A phenylalanine sits on a helix of the target, a PilT protein domain protein from Cyanobacteriota, amid a largely nonpolar surface bordered by tyrosines and an arginine. Our starting point is a 78-residue helical minibinder that lies across this surface.

Target sequence: MQQYDSQPLVFLDTNVVAAYIRGESPSSRLFSDEIRKKLRLAINPIVLQELLFLPETQKNPERLDQLQQQVEMLYFNYEKAEEYFKNASDLRNRGVHASDVLILSSAAECDYLITYDQILRSLSSEKLEILTPEQLQQFCNRVGSF

Starting binder: NAYEKLFSGLSDKEKKKIVKAAKEAKKNPENIEAFLRIIKRYDPDLYRLFLSAWKKDPKIVKDLFFQLIFEFAFFLDK

That phenylalanine is the target's F85, and the binder's helix 5 meets it with F70 and A73. On one side, binder F74 reaches toward the target's R92. On the other, binder D63 and F66 sit by the target's F76 and Y78. Helix 4 covers a separate patch around target F53.

Each mutant is compared with the parent, meaning the best design so far. All structures and binding changes here are computed, and none is confirmed by measurement.

Think of K59I/F74L, both in helix 5, as a large predicted downgrade to binding. In the parent, K59 leans on target Y75, while F74 lies among target A88, R92, H97, A98 and V101. Leucine may underfill that space, but the mutant cannot be placed reliably on the target, and either swap could be responsible.

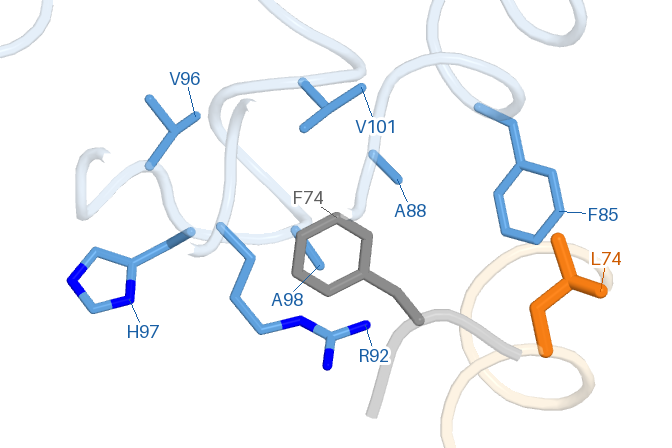
F74L is overlaid on the parent's pose near target F85, R92 and H97, with the old side chain gray, the new one orange and target residues blue. In every panel, a dashed line is a polar contact in that particular model; the text follows the consensus of the predictions, so the two can differ.

Flagging L49Y/F74Y: predicted binding is probably indistinguishable from the parent's. On helix 4, Y49 meets the same target residues as leucine: Q49, L52 and F53. Y74 adds contact with target F85 and a hydrogen bond to the target's V96 backbone. These bring no net gain, so the parent stays.

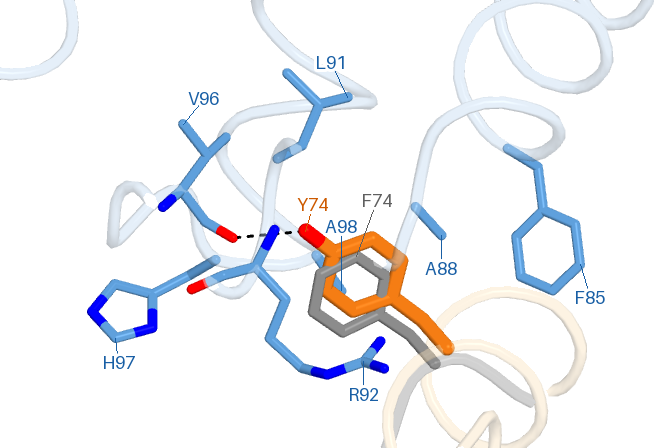
F74Y is shown with target F85, R92, V96 and H97.

The complex between the target and the D63A/Q67M mutant is predicted to hold far less tightly than the parent's. D63 normally hydrogen-bonds to the target's Y78 and F76 backbone, which alanine's side chain cannot do. Q67, a turn along, rests against target I46 and L102. Without a trustworthy model of the mutant complex, lost hydrogen bonds are only a plausible cause.

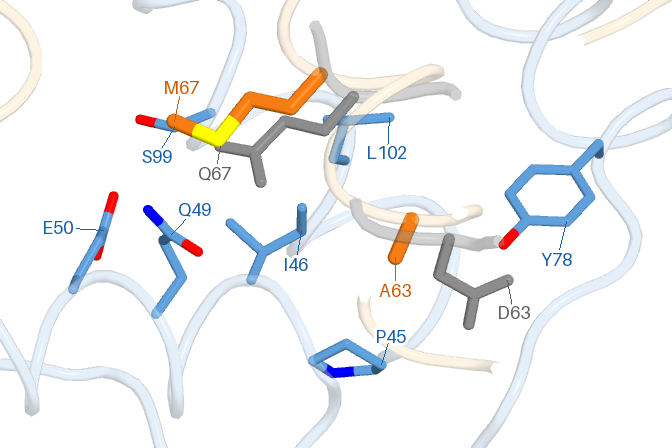
D63A/Q67M is shown with target P45, I46, Y78 and L102.

Predicted binding strength for K62E/A73S seems level with the parent's. Binder position 62 now only grazes target Y78, and position 73 only grazes target F85. Both helix 5 contacts appear peripheral, although small gains elsewhere may compensate.

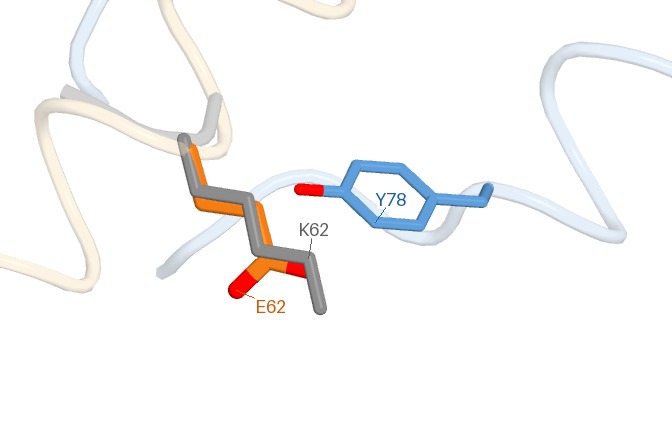
K62E is shown beside target Y78.

Think of F66Y/F74Y as a predicted upgrade. Y66 keeps the ring against target F76, Y78, A81 and L102 and adds a hydrogen bond to target E82. Y74 gains target F85 and hydrogen bonds to the backbone of target R92 and V96, while binder D77 loses its salt bridge to R92.

Tyrosine suits places where a ring can stay covered while its hydroxyl finds a polar partner. Since F74Y also appeared in a neutral pair, we cannot assign the credit to one swap. Both go into the new parent.

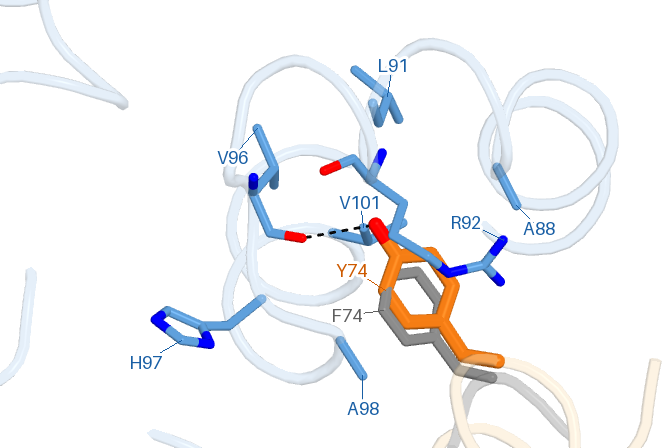
F74Y is shown with target A88, R92, V96 and H97.

Flagging D63E: probably looser than the parent, by prediction. Glutamate keeps the charge and the hydrogen bonds to target F76 and Y78, but binder D57 and I60 lose contact with target Y75. The extra methylene may nudge neighboring residues out of place.

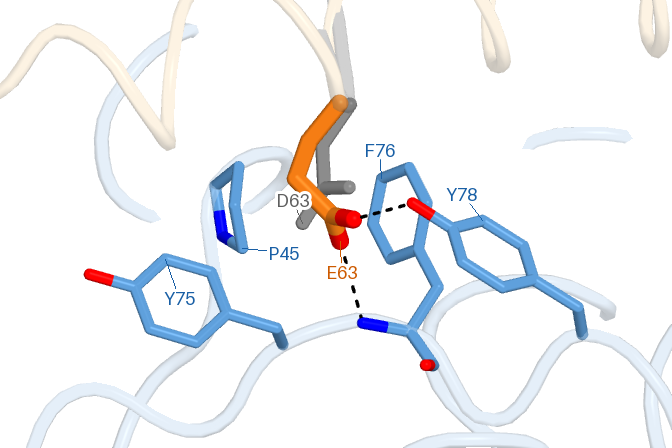
D63E is shown with target P45, Y75, F76 and Y78.

The F75N mutant is predicted to bind the target more tightly than the parent does. Near the end of helix 5, the binder's F75 touches target H97 and A98, whereas asparagine only brushes target R92. The contacts do not explain the gain, though a small polar residue may suit this edge better than a bulky ring. F75N carries forward.

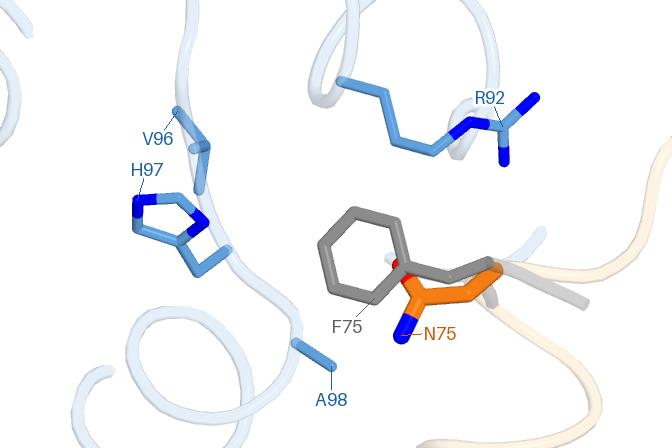
F75N is shown with target R92, V96, H97 and A98.

Predicted binding strength for A53L/D57N seems higher than the parent's. Binder position 53, in helix 4, has no lasting target contact either way, and the loop swap at 57 gives up a hydrogen bond to target Y75. However, binder L64 now reaches target P45 and Q49, and binder L49 reaches target L52. The pair may act indirectly by reseating the helices, and both swaps join the parent.

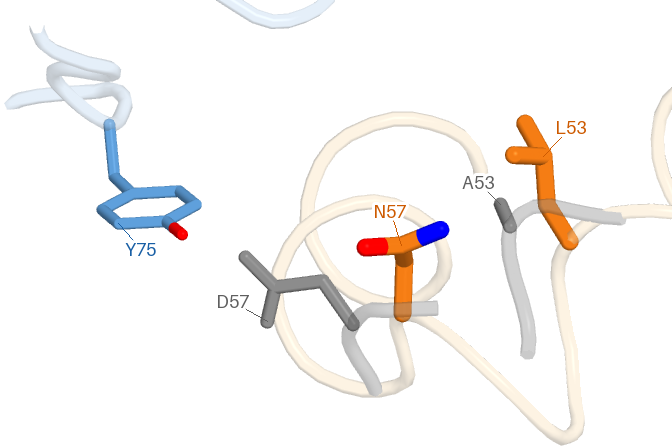
A53L/D57N is shown with target Y75.

Think of Q67H/K78N as neutral for predicted binding. Histidine meets target I46, F76 and L102, just as glutamine does. At the binder's tail, N78 gains a hydrogen bond to target R92 while D77 loses its backbone bond to that residue, which looks like an even trade. Neither swap is kept.

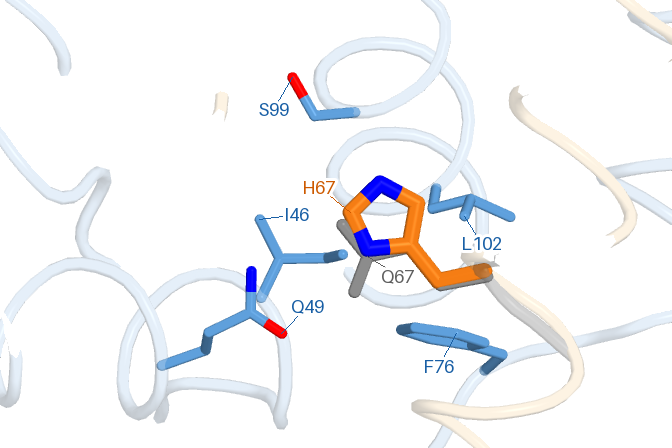
Q67H is shown with target I46, F76 and L102.

Flagging S11T/K26A: the prediction is probably looser binding than the parent's. Neither the loop position 11 nor position 26 in helix 2 makes steady target contact, before or after. Binder D45 slips off target F53, but the interface offers little explanation.

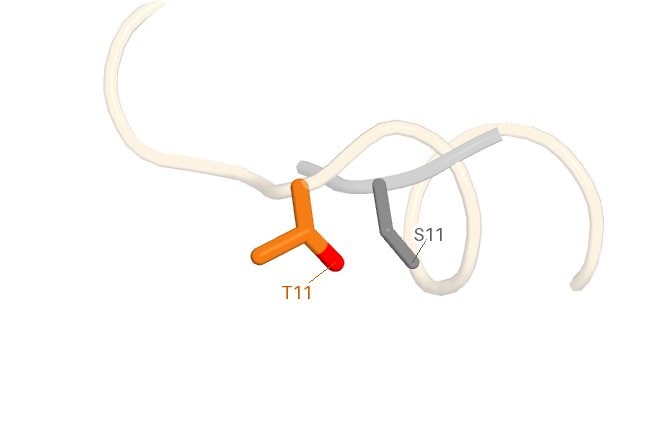
S11T is shown, with no target residue near enough to draw.

The complex between the target and D63N/A73V is predicted to be far weaker than the parent's, and no dependable arrangement emerges. Asparagine has roughly aspartate's shape but lacks its charge and replaces a hydrogen-bond acceptor with a donor, which could disturb the bonds to target F76 and Y78. Valine might also crowd target F85 where alanine fits.

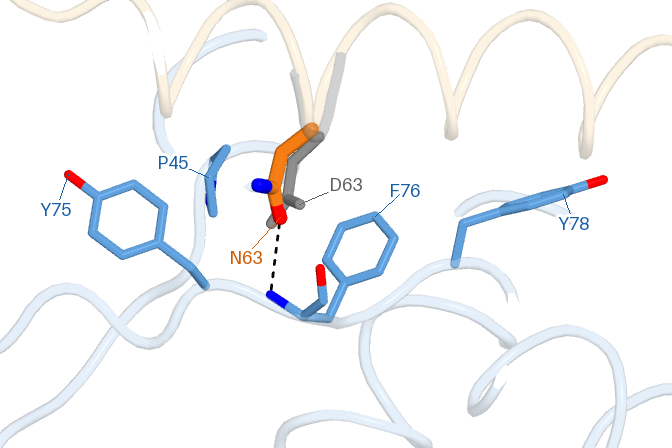
D63N is shown with target P45, Y75, F76 and Y78.

Predicted binding strength for A2H/D63I seems lower than the parent's. In helix 1, H2 keeps alanine's contact with target F53. I63 still touches target P45 and F76, but loses Y75, Y78 and the hydrogen bonds. Nonpolar bulk appears to be an incomplete substitute for the carboxylate.

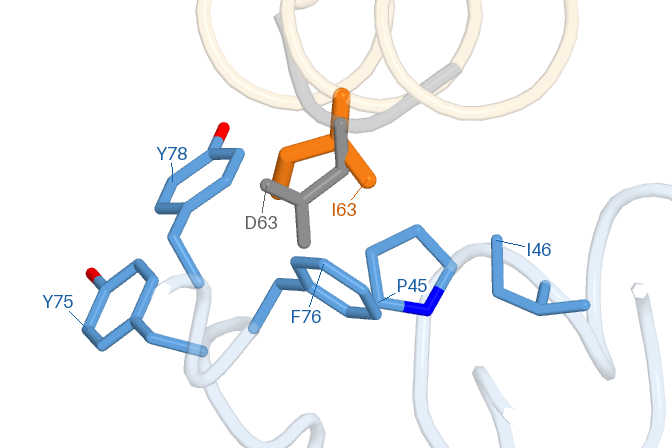
D63I is shown with target P45, I46, F76 and Y78.

Think of L64I/F70N as a large predicted downgrade. I64 keeps leucine's contacts with target P45 and Q49. F70 spans target A81, F85, A98, V101 and L102, of which asparagine retains only F85. Putting a small polar group into this hydrophobic hollow is the likelier cause.

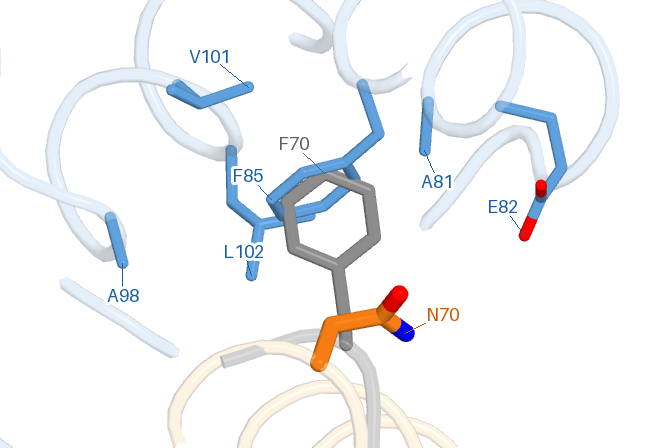
F70N is shown with target A81, F85, A98, V101 and L102.

Flagging F50N: probably far looser than the parent, according to the prediction. F50 has no steady target contact, and asparagine only skims target Q49. Binder D45 also leaves target F53. The ring may support helix 4 from within the binder, so its loss could unsettle the binding surface indirectly.

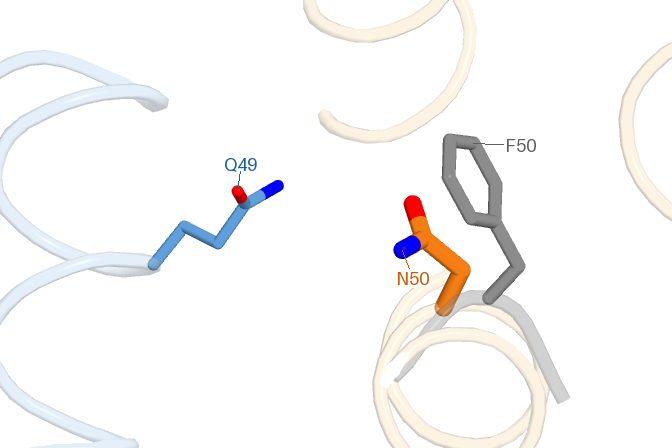
F50N is shown near target Q49.

The I60E/Y74F mutant is predicted to bind much less tightly than the parent. At the start of helix 5, I60 lies against target P45 and M73, while glutamate trades M73 for Y75 and brings a charge to a nonpolar spot. F74 keeps the ring contacts but loses the hydroxyl's bonds to the backbone of target R92 and V96. Either swap could be costly.

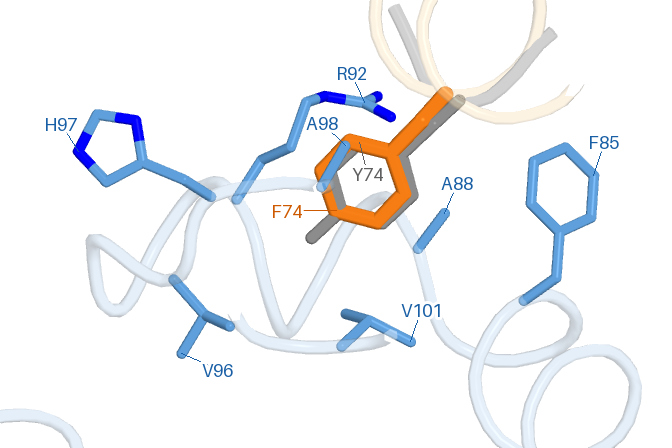
Y74F is shown with target F85, R92, V96 and H97.

Predicted binding strength for D63S/L64M seems far below the parent's. Serine keeps target P45 and F76 but, probably being too short, loses Y75, Y78 and the hydrogen bonds. M64 lets go of target P45 and scarcely reaches Q49, so both neighbors lose part of their hold.

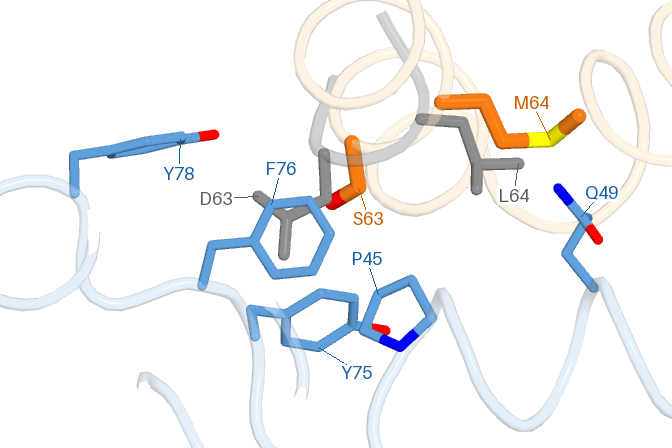
D63S/L64M is shown with target P45, Q49, F76 and Y78.

The best design overall carries A53L/D57N/F66Y/F74Y/F75N. It has a confidently modelled interface and is predicted to bind far better than the start.

Final binder: NAYEKLFSGLSDKEKKKIVKAAKEAKKNPENIEAFLRIIKRYDPDLYRLFLSLWKKNPKIVKDLFYQLIFEFAYNLDK

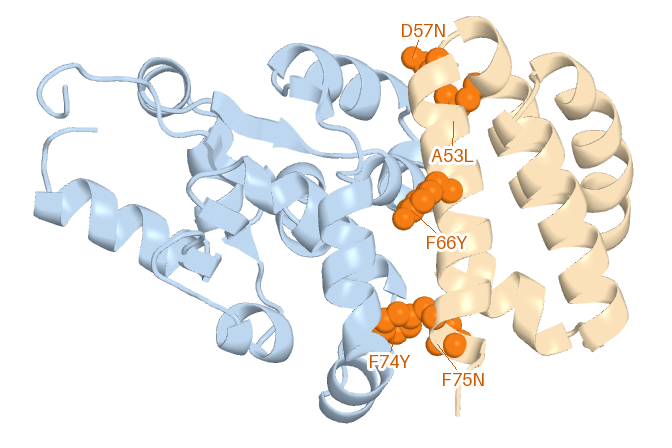
The final complex shows the target in pale blue and the binder in pale orange, with side chains changed from the start as orange spheres.

For this target, the predictions favor an interface carried by helix 5. Keep aspartate at binder position 63, bonded to the target's Y78 and F76 backbone: every mutant replacing it fares worse, including glutamate alone. Keep a large hydrophobic ring at binder 70, between target F85 and L102. Tyrosines at binder 66 and 74 are favored together, although only Y74's hydroxyl bonds persist in the final model, reaching the backbone of target R92 and V96. Binder I60 and L64 supply nonpolar cover for target P45, and binder L49 does the same for target L52 and F53.

At the margins, the predictions prefer asparagine to phenylalanine at binder 75, favor L53 with N57, and tolerate the paired changes at 62 and 73 or at 67 and 78. They argue against polar swaps at binder 60 and 70, though these are tested only in pairs, and against replacing binder F50 with a small polar residue, even though it makes no steady contact with the target.